The target is a probable molybdenum cofactor guanylyltransferase from Dyadobacter.

Target sequence: MKKELYGLVICGGKSTRMGTDKSLIDYHGKPQCYYVYEMLEWICDKVFISCNSSQATGITGPYATLTDLPQYENIGPMAALLTAFNYYPHHDFLIAGCDYPYITTKDLKEFYRSVDQEKIASTFYNHQSAVYEPLLGWYSQKSKNEILHMYDNNEFSLQHFLKENGAGKYEAPRPKNVVSVDTPEDCQLAKESIIRKIHF

Starting minibinder: SNEGLEGLSPEEREDVLIERLRHRLAEVKREVKAARPGAPYTADQRARVRKAFREIMGKDLTDEEVDEALDDMRSN

Predicted starting complex, target first:
């Protein structure tokens, strides 16, 4: 019997600038969170957009949502995983943030095929900076109790979780696709680049 | 359209077109996954698949190829 895989789109939280919700930026002809949702649908058996209640009211169409549980407010993207595991404690999650406008379905499929299912989690990994990409990764159901333990101890860093638990490190074969956008200037450049369909 | 395909290898070009096709067919994929196992495909679903391949890949699918594409969407 095939093990079900769920997908989780991570929207930005309170840290977004006023009027600039990165999950809603239109790089590809629709809000980024919808675009990422569609990529995950080609890999996962079920997909959710993880968001706060304010964002949830603005999501329309066929896109299922998981609204952050109240006890997990203001802890960053860990809220998304804790909420997902609260509703679905026996599922693994493939998660993707909205800050990666260049990532493709092929990138995510190849990543998932590479995952060592014995690991607690695996993510894309930048070997030059020696950091995981916590919001491009796979989190097994075994992650639930360890992440909850960290939460109970007021530790909210997914980077710390991944390091301390020996998470798998995936080196992307197309590293240009894994570039995150962190500033308004980066977002504008990515938007212009993608609108032009990758100018050479 | 061919915008954004300049300077790509044949393999890179195909990857871009397949990515575009996936997003174009997202709604059809949702429909066939939600249907009960073995439900026949509708004429509208077939037409949307045929149109997407023609417009994005420049390919006119046979009836059998349309069904194969829909079968792949249902099982993935």
């Amino acid at each position: 019997m095939k093990k079900e895989l769920y997908g989780l789109v991570i929207c930005g939280g309170k840290s977004t600038r006023m009027g600039t919700d990165k999950s809603l930026i239109d790089y590809h002809g629709k809000p980024q969170c919808y675009y990422v949702y569609e990529m995950l649908e080609w890999i996962c058996d079920k997909v959710f957009i993880s968001c706060n209640s304010s964002q949830a009211t603005g999501i329309t169409g066929p896109y299922a949502t998981l609204t952050d549980l109240p006890q997990y407010e203001n802890i960053g993207p860990m809220a998304a995983l804790l909420t997902a595991f609260n509703y679905y404690p026996h599922h693994d999650f493939l998660i993707a943030g909205c800050d990666y406008p260049y990532i493709t379905t092929k990138d995510l499929k190849e990543f998932y095929r590479s995952v060592d299912q014995e690991k607690i989690a695996s993510t894309f990994y930048n070997h030059q900076s020696a950091v995981y990409e916590p919001l491009l990764g796979w989190y097994s159901q075994k992650s639930k109790n360890e992440i909850l333990h960290m939460y109970d101890n007021n530790e909210f860093s997914l980077q710390h979780f991944l390091k301390e638990n020996g998470a798998g490190k995936y080196e992307a074969p197309r590293p240009k696709n894994v570039v995150s956008v962190d500033t308004p200037e980066d977002c504008q450049l990515a938007k212009e680049s993608i609108i032009r369909k990758i100018h050479f | 359209s061919n915008e954004g395909l300049e300077g790509l290898s044949p393999e890179e070009r195909e990857d871009v077109l397949i990515e575009r096709l996936r997003h174009r067919l997202a709604e059809v994929k949702r429909e066939v996954k939600a249907a009960r196992p073995g439900a026949p495909y509708t004429a509208d679903q077939r037409a949307r698949v045929r149109k997407a391949f023609r417009e994005i890949m420049g390919k006119d699918l046979t009836d059998e190829e349309v069904d194969e594409a829909l079968d792949d969407m249902r099982s993935n």

The structures and binding effects here are all model predictions, so experiments might show something different.

What do E19Q and H23M do to the starting design, our first template? In the binder's first helix, Glu19 touches target Thr104 and hydrogen-bonds to Thr105, including its backbone. Binder His23 lies against target Tyr35 and Met39 and hydrogen-bonds to Glu38. Predicted binding is greatly reduced. No reliable pose emerges, perhaps because these hydrogen bonds help position the helix.

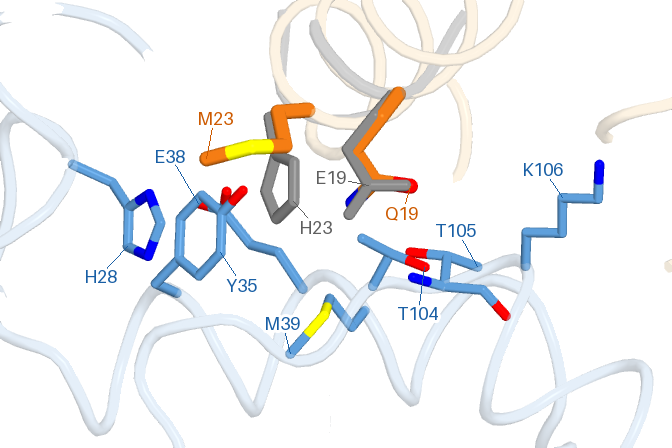
E19Q and H23M overlaid on the template's pose near target Glu38 and Thr105, with old side chains gray, new ones orange and target residues blue. Dashes in these pictures mark polar contacts in a single prediction; the text goes by what most predictions agree on, which may be fewer bonds.

What if H23M comes with A26L, which enlarges a first-helix alanine resting on target Glu38? Predicted binding is essentially unchanged, and the template stays. The methionine loses histidine's hydrogen bond, while the leucine extends to target Glu41 and Trp42, so added packing may offset the loss.

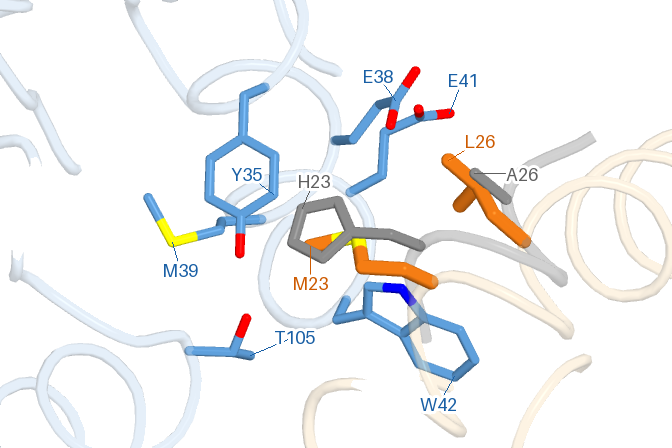
H23M and A26L beside target Tyr35, Glu38 and Trp42.

How do E3V and D15N fare? Binder Glu3, in the opening loop, touches target Lys197, and binder Asp15, in the first helix, forms a salt bridge with target Lys106. The pair sharply reduces predicted binding. The binder's placement becomes uncertain, plausibly because both lysines lose a negative partner.

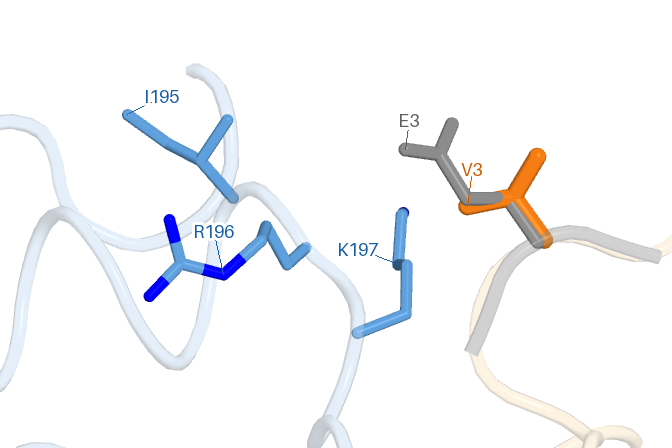
E3V overlaid on the template's pose near target Arg196 and Lys197.

What about E19H with K33V? The binder's Glu19 hydrogen-bonds to target Thr105, while its Lys33, farther along the helix, only grazes target Asp45. Predicted binding is greatly reduced, with no dependable pose. Histidine may lack the reach and charge that suit glutamate to this spot, though the valine could also contribute.

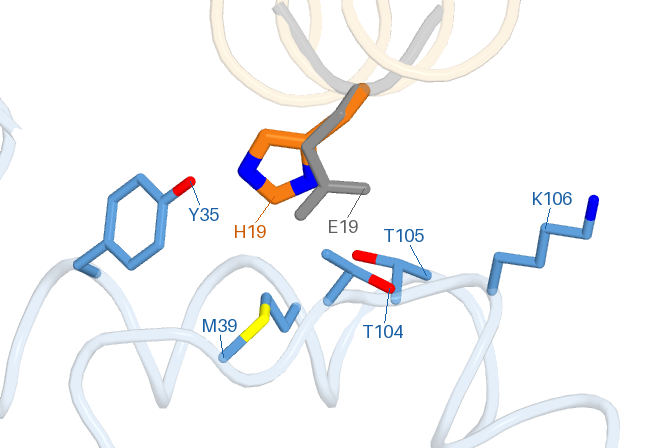
E19H overlaid on the template's pose near target Thr104 and Thr105.

What happens with E3Q and D15W, which replace the binder's acids beside target Lys197 and Lys106? There is a large reduction in predicted binding, and no trustworthy structure to inspect. Neither replacement can form a salt bridge, so lost charge pairing is again a reasonable explanation.

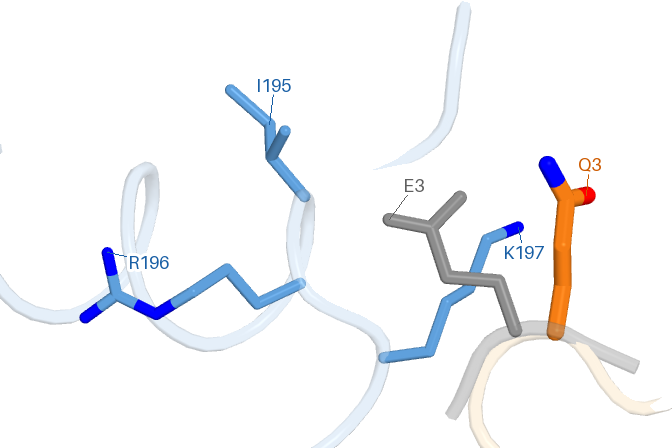
E3Q overlaid on the template's pose near target Arg196 and Lys197.

Do G4D and L25Y make a difference? Binder Gly4, in the loop, skims target Arg196, Lys197 and Ile198, and binder Leu25, in the first helix, just reaches target Trp42. Predicted binding is improved, and this design becomes the template. The tyrosine settles against Trp42, while the aspartate only brushes Lys197. Aromatic packing is a likely reason, though charge attraction could help too.

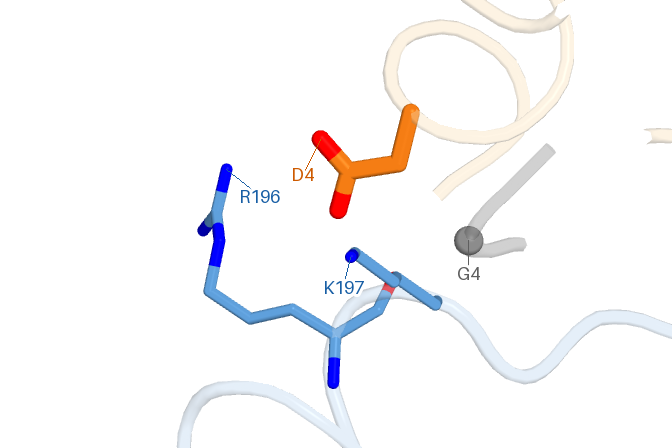
G4D near target Arg196 and Lys197, with the old binder overlaid on the new pose.

How does this template respond to R13K and H23M? Binder Arg13, in the first helix, has no lasting target contact, whereas His23 hydrogen-bonds to target Glu38. Predicted binding is strongly reduced. The new lysine finds no steady partner either, and the methionine keeps target Tyr35 and Met39 but loses Glu38 entirely, which may explain the drop.

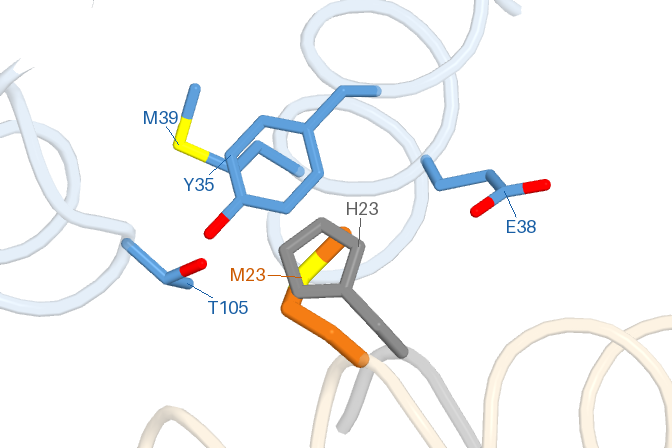
H23M beside target Tyr35, Glu38 and Met39.

What if R22Y accompanies H23M instead? Next to His23, binder Arg22 contacts target Trp42 and Thr105, with its positive charge close to target Lys109. Predicted binding is reduced. The tyrosine keeps those contacts and rests against Lys109, but the methionine makes no hydrogen bond to target Glu38, and binder Arg20 leaves target Ile198. Those losses may outweigh any relief of repulsion.

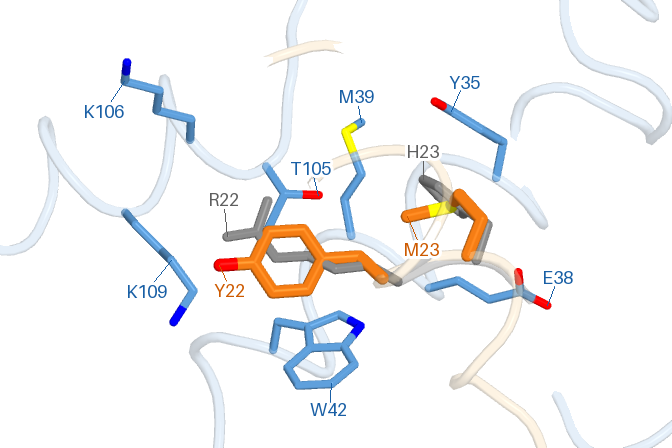
R22Y and H23M among target Glu38, Trp42 and Lys109.

Where do D4G and E11R lead? Binder Asp4 lightly touches target Lys197, and binder Glu11, in the first helix, lightly touches target Lys106. Predicted binding is greatly reduced. The glycine makes only glancing contacts, while the arginine brings positive charge near Lys106, suggesting that repulsion matters even at the interface's edge.

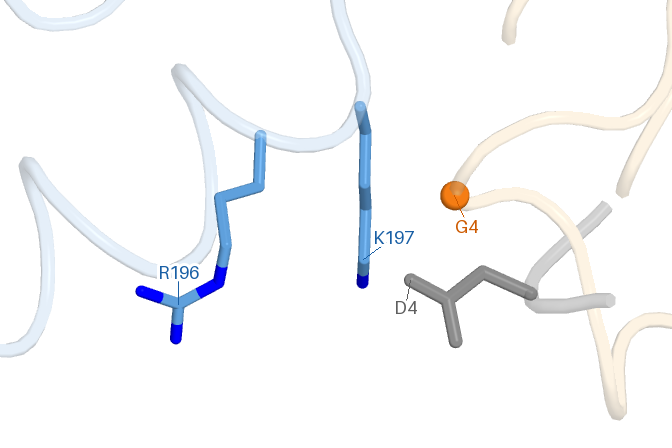
D4G beside target Arg196 and Lys197.

What comes of E19Q with Y25L, changing the binder's partners for target Thr105 and Trp42? The design shows much reduced predicted binding and cannot be placed reliably. Losing both a charged hydrogen-bond acceptor and an aromatic contact may be more than this template tolerates.

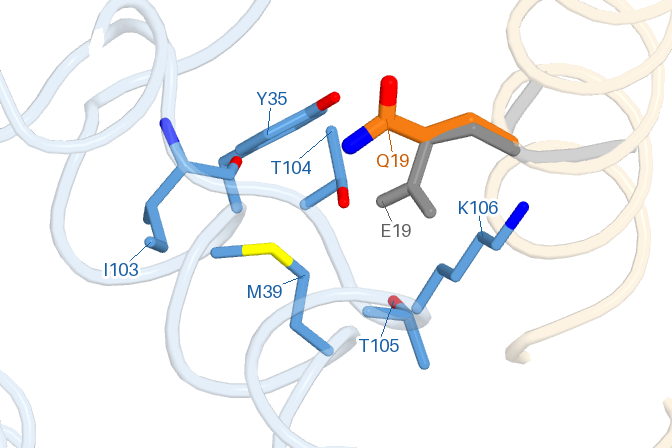
E19Q overlaid on the template's pose near target Thr104 and Thr105.

And E19Q with A26L? These alter the glutamate at target Thr105 and the alanine at target Glu38, leaving binder Tyr25 in place. Predicted binding is again greatly reduced, and the pose is uncertain. Suspicion falls on the recurring E19Q, although it is not tested alone.

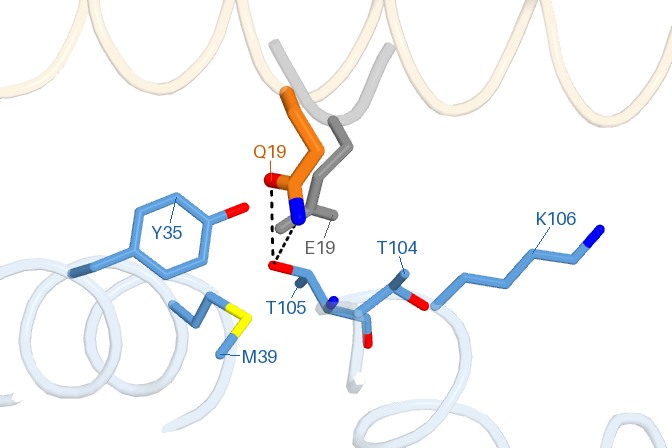
E19Q near target Tyr35, Thr104 and Thr105.

What does R22Y do alongside K33R? Binder Arg22 sits against target Trp42 and Thr105, near Lys109, while binder Lys33 has no consistent contact in this template. The pair improves predicted binding and is carried forward as the new template. The tyrosine retains the backbone hydrogen bond to Trp42 and lies against Trp42, Thr105 and Lys109; the new arginine just grazes target Asp45. Replacing repulsion with packing probably helps, but neither mutation can take sole credit.

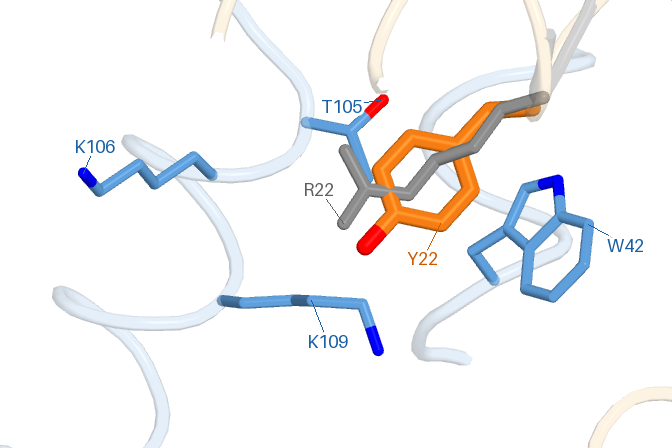
R22Y beside target Trp42, Thr105 and Lys109.

How do H23M and A26L behave in this setting? Binder His23 now hydrogen-bonds to target Tyr35 as well as Glu38, and binder Ala26 still touches Glu38. Predicted binding is sharply reduced, with no convincing pose. The same pair was neutral earlier, so the histidine may matter more in this template.

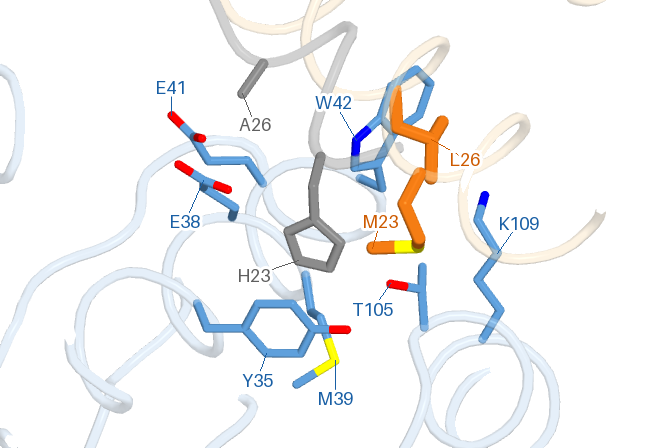
H23M and A26L overlaid on the template's pose near target Tyr35, Glu38 and Trp42.

What about H23M with Y25L, changing that histidine and the tyrosine against target Trp42? Predicted binding is reduced. The methionine touches target Tyr35, Glu38 and Met39 without hydrogen bonds, and the leucine still meets Trp42. Binder Arg33 gains a salt bridge to target Asp45, apparently too little to replace the histidine's bonds and the tyrosine's ring.

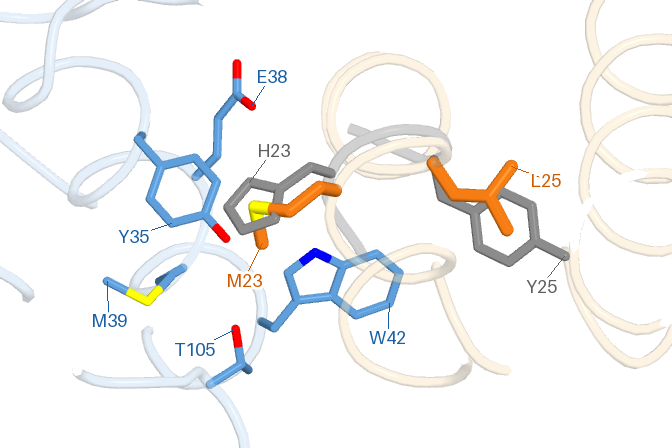
H23M and Y25L beside target Tyr35, Glu38 and Trp42.

What do E19Q and A26L do on the current template? Binder Glu19 still bonds to target Thr105, and binder Ala26 rests on target Glu38. As before, predicted binding is greatly reduced and the pose is unresolved. The template's latest mutations seem unable to compensate for this pair.

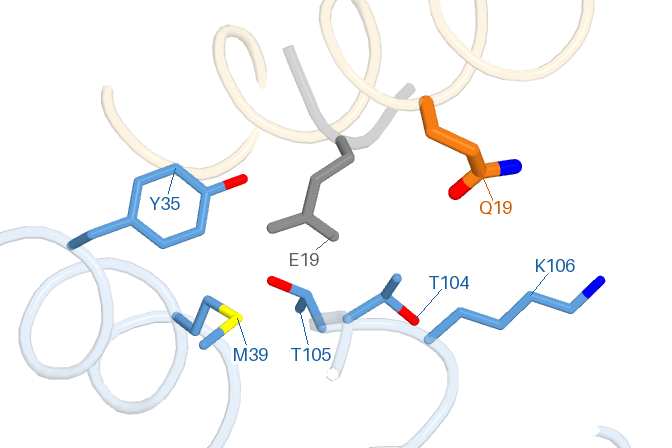
E19Q overlaid on the template's pose near target Thr105 and Lys106.

How does this template take E19Q with Y25L, at its contacts with target Thr105 and Trp42? Predicted binding is reduced, though this time a pose holds. The glutamine hydrogen-bonds to target Thr105 and Tyr35, and the leucine contacts Trp42. However, binder His23 and Lys29 lose their respective hydrogen bonds to target Tyr35 and the Glu41 backbone, which may loosen the fit.

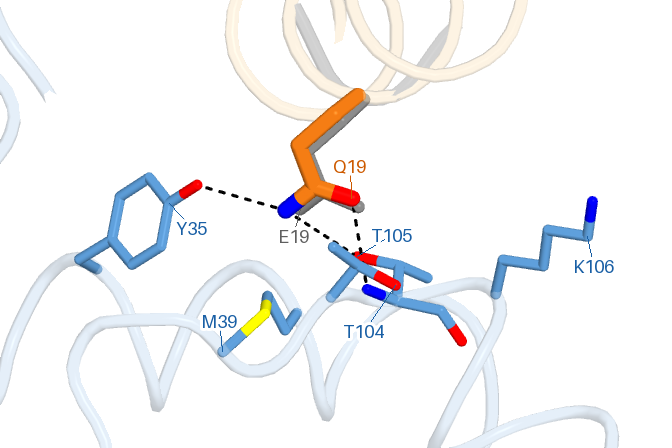
E19Q beside target Tyr35, Thr104 and Thr105.

What follows from L5M and E19K? Binder Leu5, in the loop, brushes target Lys197, while binder Glu19 hydrogen-bonds to target Thr105. Predicted binding is greatly reduced, leaving no reliable pose. A lysine side chain cannot accept hydrogen bonds and might repel target Lys106, making E19K the likelier cause.

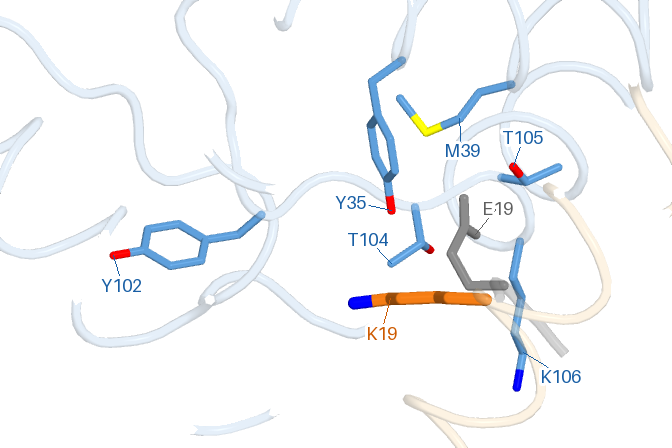
E19K overlaid on the template's pose near target Thr105 and Lys106.

The best design overall carries G4D, R22Y, L25Y and K33R. Its predicted binding is greatly improved over the start, and its interface is modelled with confidence.

Final sequence: SNEDLEGLSPEEREDVLIERLYHRYAEVKREVRAARPGAPYTADQRARVRKAFREIMGKDLTDEEVDEALDDMRSN

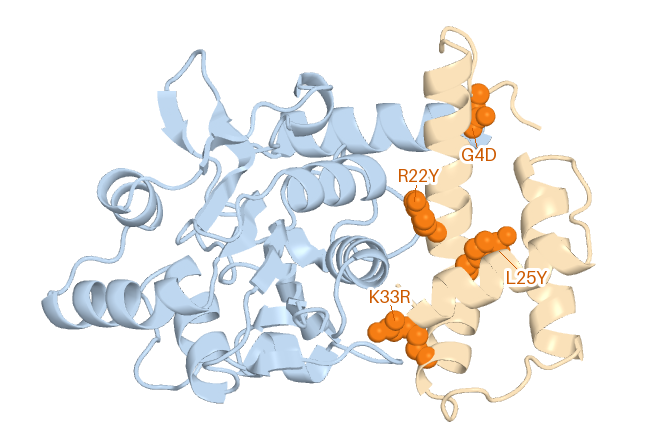
The final complex, with the target pale blue, the binder pale orange and side chains that differ from the start as orange spheres.

The predictions favor a binder whose first helix combines specific hydrogen bonds with aromatic packing. It should keep Glu19 for target Thr105 and His23 for target Tyr35 and Glu38. Tyrosines at binder positions 22 and 25 suit target Trp42, although each arrived with another mutation. Binder Met73 and Lys29 also meet that tryptophan.

Complementary charges complete the modelled interface. Binder Glu11 and Asp15 pair with target Lys106, and binder Arg30 with target Glu38 and Glu41. In the final model, binder Asp4 also lies against target Lys197 and hydrogen-bonds to the backbone of Ile198 and Phe200.

The predictions argue against glutamine, histidine or lysine at binder position 19, and against methionine at 23, whose designs at best leave predicted binding unchanged. Leucine at 26 shows no clear advantage over alanine, and designs that remove or reverse the negative charges facing the target's lysines are consistently disfavored.